Reading a Nanobody Interface, One Substitution at a Time

The target is a bacterial regulatory protein, and the binder is a nanobody, a single antibody domain that usually grips through three variable loops, CDR1 to CDR3. Everything here, structures and outcomes alike, comes from computation; nothing was measured in a laboratory.

Target sequence: MSTEGGDKLRSLVVEDEWAARNYLVELLDGSNLAQVTGAVASADEARELLLGDGRHAFDVVFLDVRLSGGRNEGLDIARALSALPQTPMLVLATAFNAHALEAYDLGVADYLLKPFTEQRVEQCLHRLRARRPKLEPSGPLRIAARRQKSLVFFDRDEVWAFEAAERLTRVHTAQGVFDVDLSLSAIEASFGRALARVHRNWLVNVAHIKEFERDSETRVWVGEGLMADGRGIHVPVARERAQQLRDMLLASAAGVRRRT
Starting binder sequence: EVQLVESGGGLVQPGGSLRLSCAASGSIDDKTPMAWYRQAPGKGRELVAGIYRTFPPDYADSVKGRFTISRDNAKNTLYLQMNSLRPEDTAVYYCAFGRRRGYGDDSLDYWGQGTLVTVSS

Computed backbone of the complex, before any changes:
Amino acid sequence: MSTEGGDKLRSLVVEDEWAARNYLVELLDGSNLAQVTGAVASADEARELLLGDGRHAFDVVFLDVRLSGGRNEGLDIARALSALPQTPMLVLATAFNAHALEAYDLGVADYLLKPFTEQRVEQCLHRLRARRPKLEPSGPLRIAARRQKSLVFFDRDEVWAFEAAERLTRVHTAQGVFDVDLSLSAIEASFGRALARVHRNWLVNVAHIKEFERDSETRVWVGEGLMADGRGIHVPVARERAQQLRDMLLASAAGVRRRT
Amino acid sequence: EVQLVESGGGLVQPGGSLRLSCAASGSIDDKTPMAWYRQAPGKGRELVAGIYRTFPPDYADSVKGRFTISRDNAKNTLYLQMNSLRPEDTAVYYCAFGRRRGYGDDSLDYWGQGTLVTVSS
């Protein structure tokens, strides 16, 4: 029973008005394309769920731009999420189109104008499912790669990064570099919550980022230790993603003051 | 078709307590939004407390910490425990259930006739 339900988008609704929140929950659950597993009224509750480990329980967040009496706290949460690895898809809810350009820059999956309609919500859900990896496994995924005449298998935590070359996708690990038959887009669809797209040609396992370097160019050291002492690789970070990645890494860490 | 009947209203002194009940004529489940509203003389109707599924209940700011909404699905009954009552709580209290018909509409599908609560010395 629950394995058939695993095809539904596990959803969080963030909306401060009780009746509006319940209506959206009803539309989502009634669609049979989503299952609402959380519904909260405040920005503080949303931050606690989304900016910590709890975010992995959701595939998509429906986030009201205006929370707490009309402030744009929902948009602030969206900005913080965009800087984190392995985040749920984000749908912004708003009464106005005023945030469409920023929503594009934040990479939101869709944009719902209030008042919601059943038809528009269903259209949104169909778009979200087209972006989602097909059949998300309930158990550990392993990566199969080629080594000349044989296949080698890696658990997700053994992978440092995936790289797109001209004609090949390669997986970088402590054991070396191997060919993978999937494109970066296919890998991202299957494993994207654990991987961050830092460059059009690179997906990086965030758990293995050990250094962030912003000199003449932005890059990260990804591996099993610091650059001086360990094994790893430098991965370029696209100019337009550099600040976001830095903010994300600092938001999930202690010891250095976070920029405001 | 569902009918809702409120009971438990009455006259009480400031600082007192009352428990309101709302009996439903049909089966209710946790998938139906249920709420207490109130309307004081000369004022509009306002949400007091709402309950839906297993999500945390909502409360109006003016009643937080003093009122508790609960339900008993086996008895088809919604409750409102009102403690530390104040004269400002004087109103007709309505039980309501069902979803809003579209965004921006405060009406629920089914409403009770209301029960009067008077808080006065």

Numbering runs sequentially along each chain. The changed residues are always the binder's. The starting design sits mainly on a helical stretch of the target, from Trp18 to Asp29, and reaches a neighbouring strand at Gly38 and Ala39. The binder's Pro33, Ala35, Leu47 and Asp58 gather around the target's Trp18, and Asp58 also forms a salt bridge with the target's Arg21. In CDR2, Tyr52 and Phe55 cover the target's Val25, while Arg53 pairs with its Asp29. In CDR3, Arg99 pairs with the target's Glu26, and Tyr103 lies against its Ala20, Pro115 and Phe116. Each step below alters the working design, meaning the best one so far.

1. Is the binding of the binder to the target lower or higher after Arg53→Tyr/Arg99→Asn? In the working design, Arg53 forms a salt bridge with the target's Asp29, and Arg99 forms one with the target's Glu26.
Prediction: Lower, by a wide margin, so the working design stays. The model no longer places the complex reliably, and no new contacts can be read. A likely reason is that both substitutions remove a positive charge facing an acidic target residue; the step cannot say which matters more.

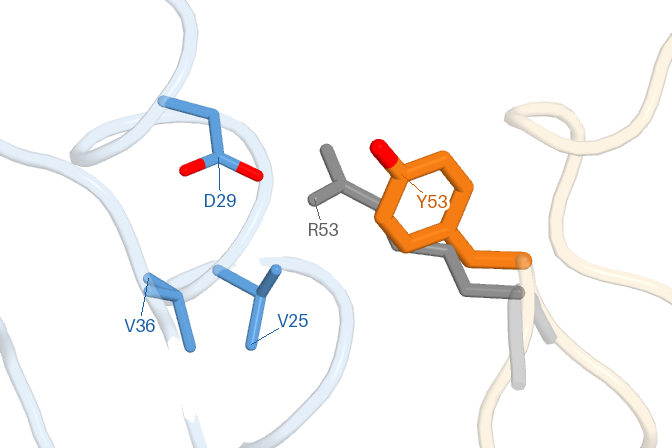
Close-up of Arg53→Tyr, with the old side chain gray, the new one orange, and the target's Val25, Asp29 and Val36 blue. The close-ups each come from a single predicted structure, whose polar contacts are dashed; the text goes by what most predictions agree on, which may be fewer bonds.

2. In the computational model, does Arg100→Met tighten or loosen the complex with the target? Arg100, in CDR3, only grazes the target's Tyr23.
Prediction: Neither; the modelled binding is about the same, and the substitution is not carried forward. Met100 now rests against the target's Ala19, Asn22 and Tyr23. The contacts do not explain why this added packing brings no gain.

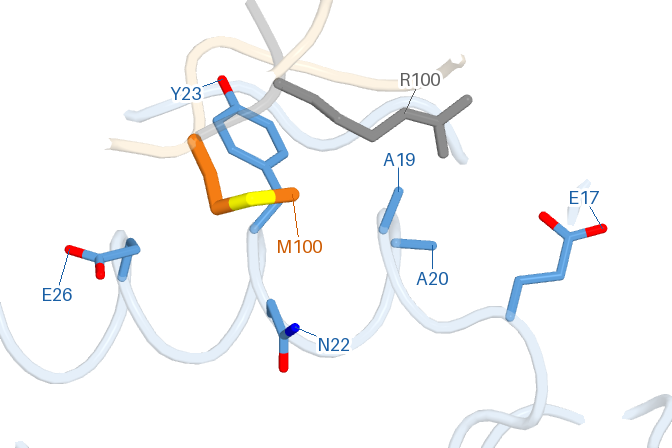
Close-up of Arg100→Met beside the target's Ala19, Asn22, Tyr23 and Glu26.

3. Categorise Gly50→Ser/Ile51→Val/Tyr52→Arg: affinity-enhancing, affinity-reducing, or affinity-neutral. All three residues are in CDR2. Gly50 and Ile51 lightly touch the target's Trp18, while Tyr52 packs against its Asn22 and Val25.
Prediction: Strongly affinity-reducing; the working design is kept. The interface is not modelled with confidence, so its contacts are unknown. Losing the aromatic ring at position 52 may contribute, but the three substitutions are not separated.

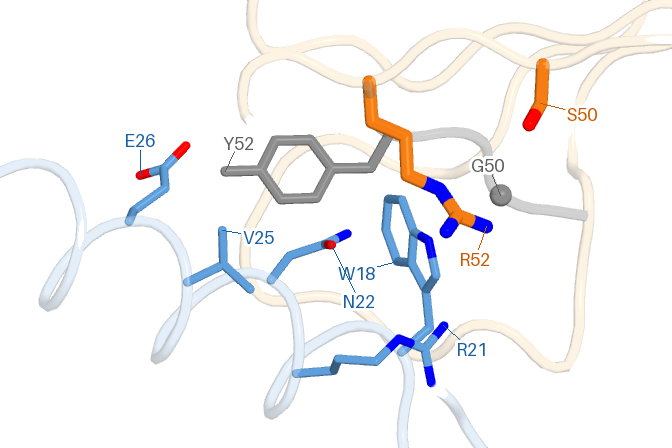
Close-up of Tyr52→Arg and Gly50→Ser near the target's Trp18, Asn22, Val25 and Glu26.

4. Does the Gly50→Ile/Arg100→Lys/Tyr103→Asp variant still hold onto the target as well as before? Gly50 and Arg100 make only slight contact, with the target's Trp18 and Tyr23 respectively. Tyr103 packs on its Ala20, Pro115 and Phe116.
Prediction: No, it holds on far less well, and the working design is unchanged. Again there is no dependable pose to inspect. Asp103 is small and charged, a poor replacement for an aromatic ring on a largely nonpolar patch, which may be part of the cause.

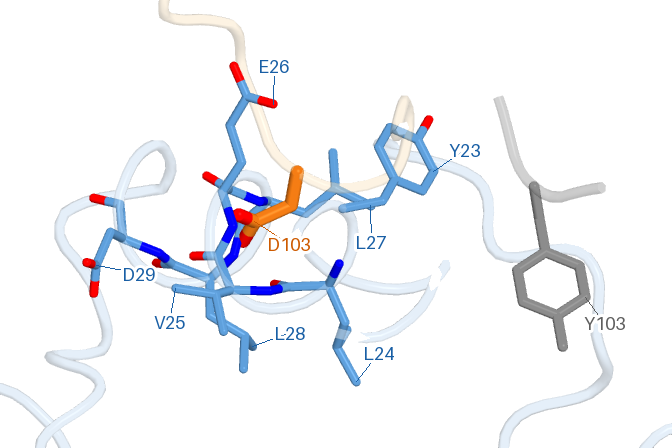
Close-up of Tyr103→Asp, the variant laid onto the earlier design's pose, with the target's Tyr23, Glu26 and Leu27 among the residues drawn.

5. With the Tyr52→Met/Asp58→Thr/Tyr103→Lys variant, does the binder become less sticky toward the target? Tyr52 packs on the target's Asn22 and Val25. Asp58 packs on Trp18 and pairs with Arg21, and Tyr103 covers Ala20, Pro115 and Phe116.
Prediction: Yes, much less sticky; nothing is carried forward. The model cannot settle on a placement. The trio removes two aromatic rings and one salt bridge, a plausible reason for the loss, though the shares are unknown.

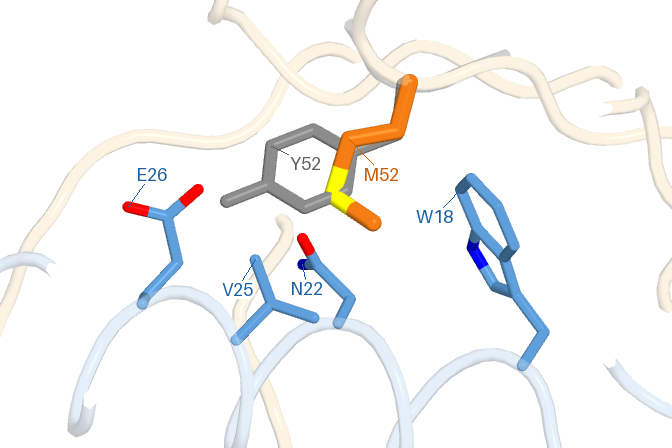
Close-up of Tyr52→Met with the target's Trp18, Asn22, Val25 and Glu26.

6. Determine whether binding rises after Met34→Leu/Tyr52→His/Asp106→Phe. Met34 lightly touches the target's Trp18, Tyr52 packs on its Asn22 and Val25, and Asp106 has no steady contact.
Prediction: No, it falls, and the working design remains. Yet contacts increase: His52 hydrogen-bonds to the target's Asn22 and Glu26 while still packing on Val25, Phe106 brushes Ala19 and Asn22, and Arg53 gains a salt bridge with Glu26. The contacts do not explain the drop, a reminder that more contacts need not mean stronger predicted binding.

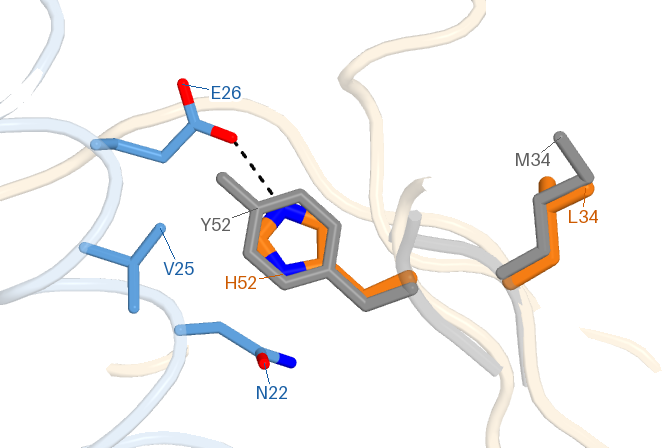
Close-up of Tyr52→His and Met34→Leu with the target's Asn22, Val25 and Glu26.

7. Is the binding of the binder to the target lower or higher after Asp58→His? Asp58 packs on the target's Trp18 and forms a salt bridge with its Arg21.
Prediction: Higher, and His58 joins the working design. It keeps the packing on Trp18 and replaces the salt bridge with a hydrogen bond to Arg21. Histidine's aromatic ring probably suits the neighbouring tryptophan better than a small, charged aspartate does.

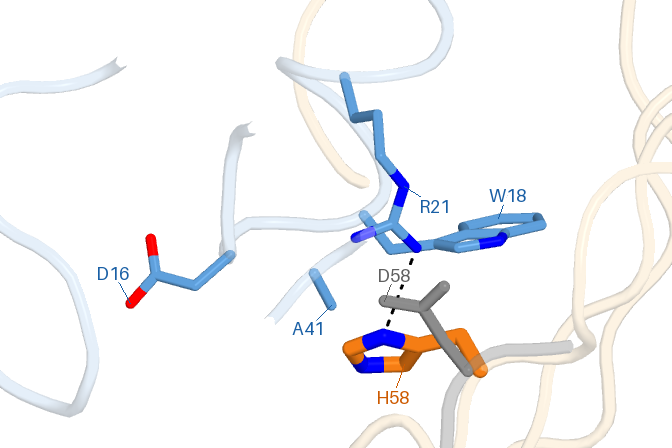
Close-up of Asp58→His, the old binder laid onto the new pose, with the target's Asp16, Trp18, Arg21 and Ala41.

8. In the computational model, does Arg100→Tyr/Asp106→Glu tighten or loosen the complex with the target? Arg100 now barely meets the target's Glu26, and Asp106 has no steady contact.
Prediction: It tightens the complex, and both substitutions are carried forward. Tyr100 packs on the target's Trp18, Ala19 and Asn22 and hydrogen-bonds to Trp18. Tyr52 also gains packing on Trp18, while Pro33 loses its own. The new aromatic contact is the likelier source of the gain, since Glu106 still touches nothing steadily, but the pair is not tested apart.

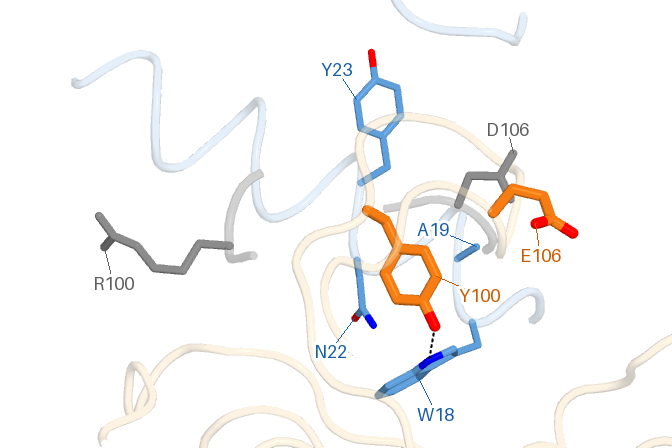
Close-up of Arg100→Tyr and Asp106→Glu, the old binder laid onto the new pose, with the target's Trp18, Ala19, Asn22 and Tyr23.

9. Categorise Pro33→Ile/Tyr100→Met/Tyr103→Pro: affinity-enhancing, affinity-reducing, or affinity-neutral. Pro33 skims the target's Trp18, Asn22 and Glu26. Tyr100 packs on Trp18, Ala19 and Asn22 and hydrogen-bonds to Trp18. Tyr103 covers a patch from Ala20 and Tyr23 to Lys114, Pro115 and Phe116, with a hydrogen bond to the backbone of Phe116.
Prediction: Affinity-enhancing; all three enter the working design. Ile33 packs on the target's Trp18 and Asn22, Met100 on Ala19, Asn22 and Tyr23, and Pro103 on Tyr23 and Pro115. The binder's Tyr37 gains a hydrogen bond to Trp18, though Tyr52 no longer packs there. Ile33's larger nonpolar surface may help, but the gain belongs to the trio.

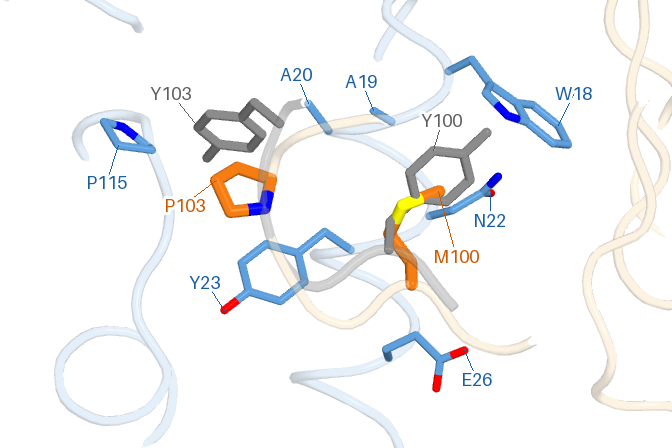
Close-up of Tyr100→Met and Tyr103→Pro with the target's Trp18, Asn22, Tyr23 and Pro115 among the residues drawn.

10. Does the Arg53→Lys/Phe55→Tyr variant still hold onto the target as well as before? Arg53 pairs with the target's Asp29 and hydrogen-bonds to the backbone of Val36. Phe55 packs on Val25, Gly38 and Ala39.
Prediction: No, it holds on far less well, so neither substitution is kept. Lys53 retains the salt bridge but loses the hydrogen bond, and Tyr55 no longer packs on Val25. Contacts from Ile33, Tyr37 and His58 also weaken. Lysine preserves the charge but offers fewer hydrogen-bonding options than arginine, which may matter; Tyr55 could be equally responsible.

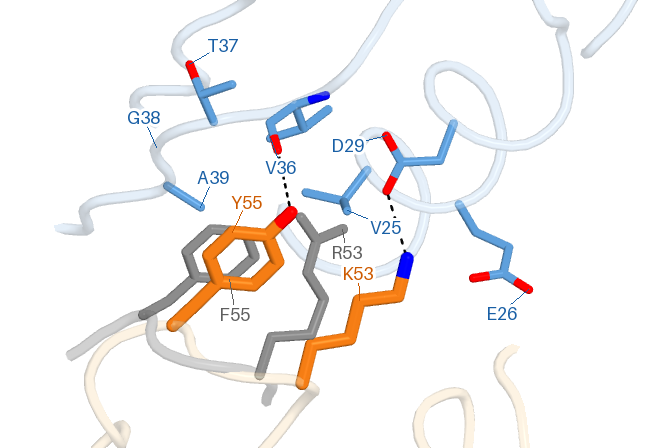
Close-up of Phe55→Tyr and Arg53→Lys with the target's Val25, Asp29, Val36, Gly38 and Ala39.

11. With the Met100→Ile variant, does the binder become less sticky toward the target? Met100 packs on the target's Ala19, Asn22 and Tyr23.
Prediction: Yes, far less sticky; Met100 stays. Ile100 packs only on Tyr23. Elsewhere, Tyr37 loses its hydrogen bond to the target's Trp18, Arg53 its bond to the Val36 backbone, and Arg99 its packing on Glu26. Isoleucine is shorter and branched near the backbone, so it probably cannot replace methionine's long, flexible reach.

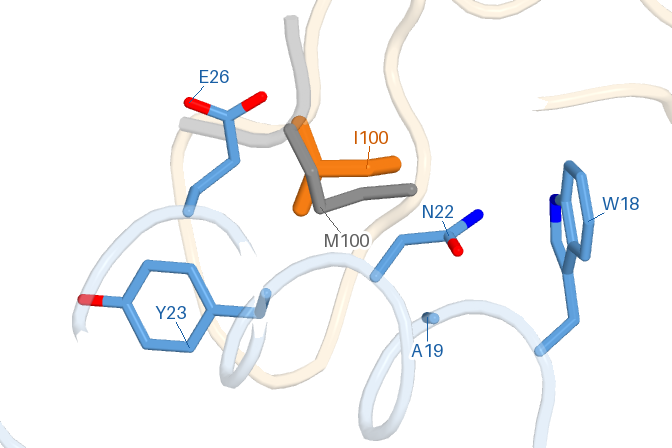
Close-up of Met100→Ile with the target's Trp18, Ala19, Asn22, Tyr23 and Glu26.

12. Determine whether binding rises after Ile51→Val. Ile51 makes slight contact with the target's Trp18.
Prediction: No, it stays flat, and the working design keeps Ile51. Val51 makes the same slight contact. Trimming a little nonpolar bulk probably costs little where the residue hardly meets the target.

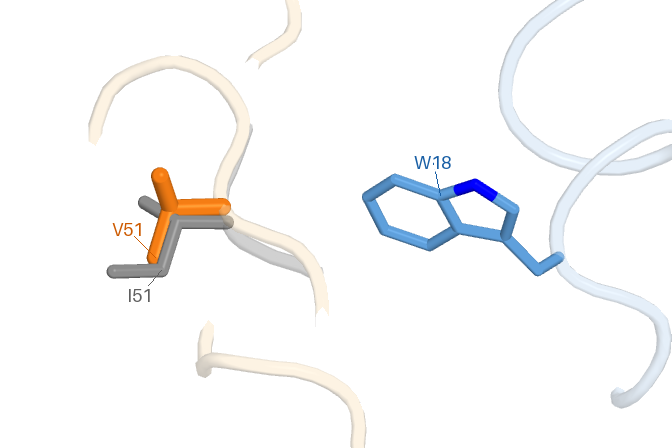
Close-up of Ile51→Val beside the target's Trp18.

13. Is the binding of the binder to the target lower or higher after Arg53→Glu/Arg101→Phe? Arg53 pairs with the target's Asp29 and hydrogen-bonds to the Val36 backbone, while Arg101 just reaches Tyr23.
Prediction: Much lower; the working design stands. No trustworthy pose emerges. Glu53 would put a negative charge where the target already has one, a likely source of repulsion, although the effect of Phe101 is not isolated.

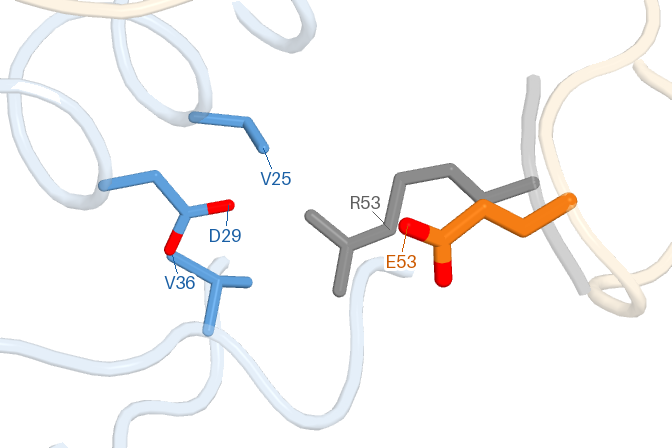
Close-up of Arg53→Glu, the variant laid onto the earlier design's pose, with the target's Val25, Asp29 and Val36.

14. In the computational model, does Tyr52→Phe tighten or loosen the complex with the target? Tyr52 packs on the target's Asn22 and Val25 and hydrogen-bonds to Glu26.
Prediction: Neither; the modelled binding is essentially unchanged, and Tyr52 is retained. Phe52 keeps the packing but loses the hydrogen bond, while the backbone of Met100 gains one to Glu26. The shared aromatic ring probably matters more here than tyrosine's hydroxyl.

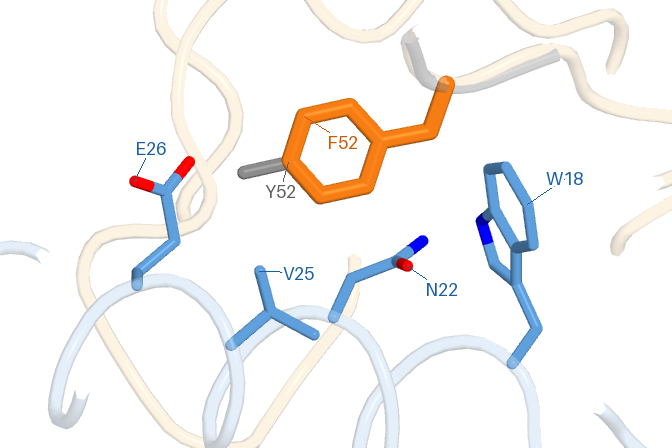
Close-up of Tyr52→Phe with the target's Trp18, Asn22, Val25 and Glu26.

15. Categorise Tyr52→Trp: affinity-enhancing, affinity-reducing, or affinity-neutral. The starting contacts are the same: packing on the target's Asn22 and Val25, and a hydrogen bond to Glu26.
Prediction: Affinity-reducing; Tyr52 remains. Trp52 packs on Asn22, Val25 and Glu26 without the hydrogen bond, and Arg53 loses its bond to the Val36 backbone. Tryptophan's extra bulk may disturb its neighbour.

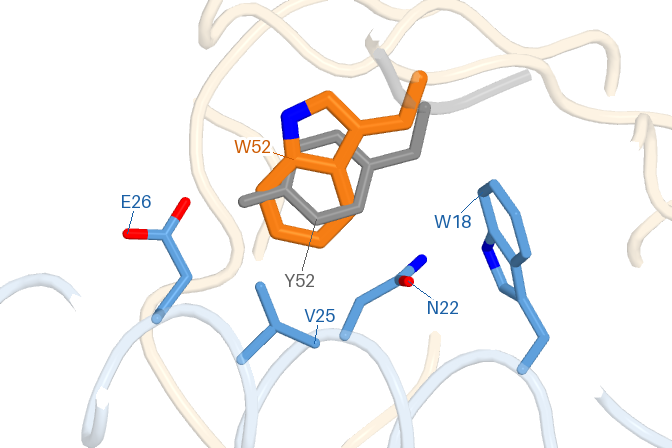
Close-up of Tyr52→Trp with the target's Trp18, Asn22, Val25 and Glu26.

16. Does the His58→Asp/Arg101→Glu/Gly102→Asp variant still hold onto the target as well as before? His58 packs on the target's Trp18 and hydrogen-bonds to Arg21. Arg101 and Gly102 only brush Tyr23.
Prediction: No, it holds on far less well, and the working design is unchanged. Asp58 packs on Trp18 and regains the salt bridge with Arg21, while positions 101 and 102 still only brush Tyr23. These contacts do not account for so large a loss. The added negative charge, near a target surface that includes Glu26 and Asp29, is one possible reason.

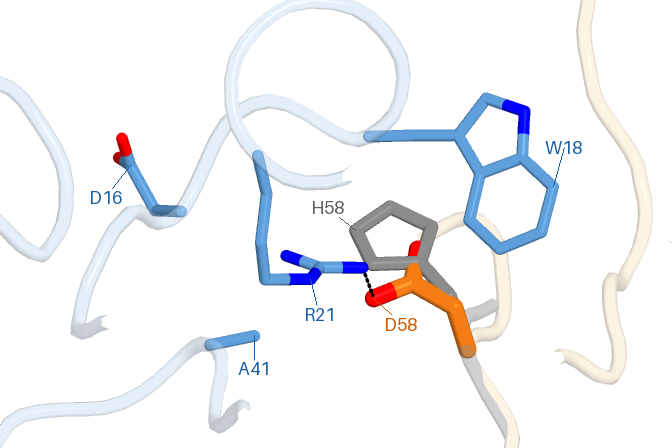
Close-up of His58→Asp with the target's Asp16, Trp18, Arg21 and Ala41.

17. With the Met100→Val variant, does the binder become less sticky toward the target? Met100 packs on the target's Ala19, Asn22 and Tyr23.
Prediction: Yes, less sticky, so Met100 is kept. Val100 packs on Asn22, Tyr23 and Glu26 but not Ala19. Tyr37 loses its hydrogen bond to Trp18, and Arg99 its packing on Glu26. Valine, too, is short and branched near the backbone, which probably limits its reach.

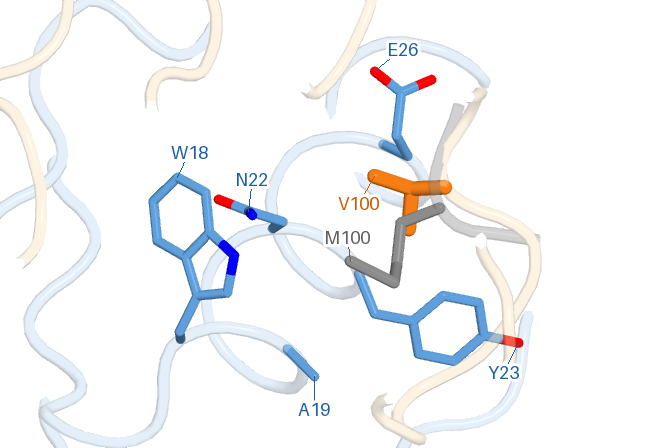
Close-up of Met100→Val with the target's Trp18, Ala19, Asn22, Tyr23 and Glu26.

The best design overall is the one reached at step 9. It carries Ile33, His58, Met100, Pro103 and Glu106, and its predicted binding is far stronger than that of the starting design.

Final binder sequence: EVQLVESGGGLVQPGGSLRLSCAASGSIDDKTIMAWYRQAPGKGRELVAGIYRTFPPHYADSVKGRFTISRDNAKNTLYLQMNSLRPEDTAVYYCAFGRMRGPGDESLDYWGQGTLVTVSS

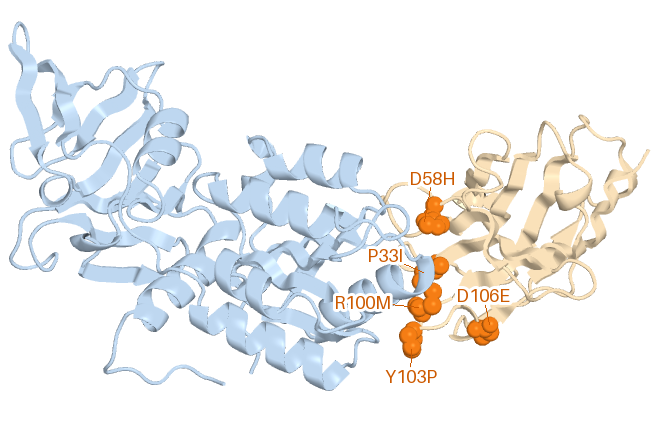
The whole final complex, with the target pale blue, the binder pale orange, and the side chains that differ from the start shown as orange spheres.

What this target wants from a binder

The predictions favor nonpolar and aromatic side chains around the target's Trp18, with arginines facing its acidic residues. At position 58, histidine is the clearest gain, since it is tested alone. At position 52, keep tyrosine or phenylalanine; tryptophan is predicted to be worse, and arginine, methionine and histidine appear only in losing combinations.

At position 100, a long, flexible methionine suits the final design, while isoleucine and valine each weaken it. Tyrosine also served well there earlier, in a different setting. Ile33 and Pro103 belong to a winning trio, so their separate worth is unproven. Position 51 tolerates valine.

Keep Arg53 opposite the target's Asp29 and Arg99 opposite its Glu26: every step that replaces either is predicted to lose heavily, though always alongside another substitution. Phe55 is best left alone on the same cautious grounds. Avoid adding negative charge to the binding loops where they face the target's acidic residues, and do not judge a design by its number of contacts alone.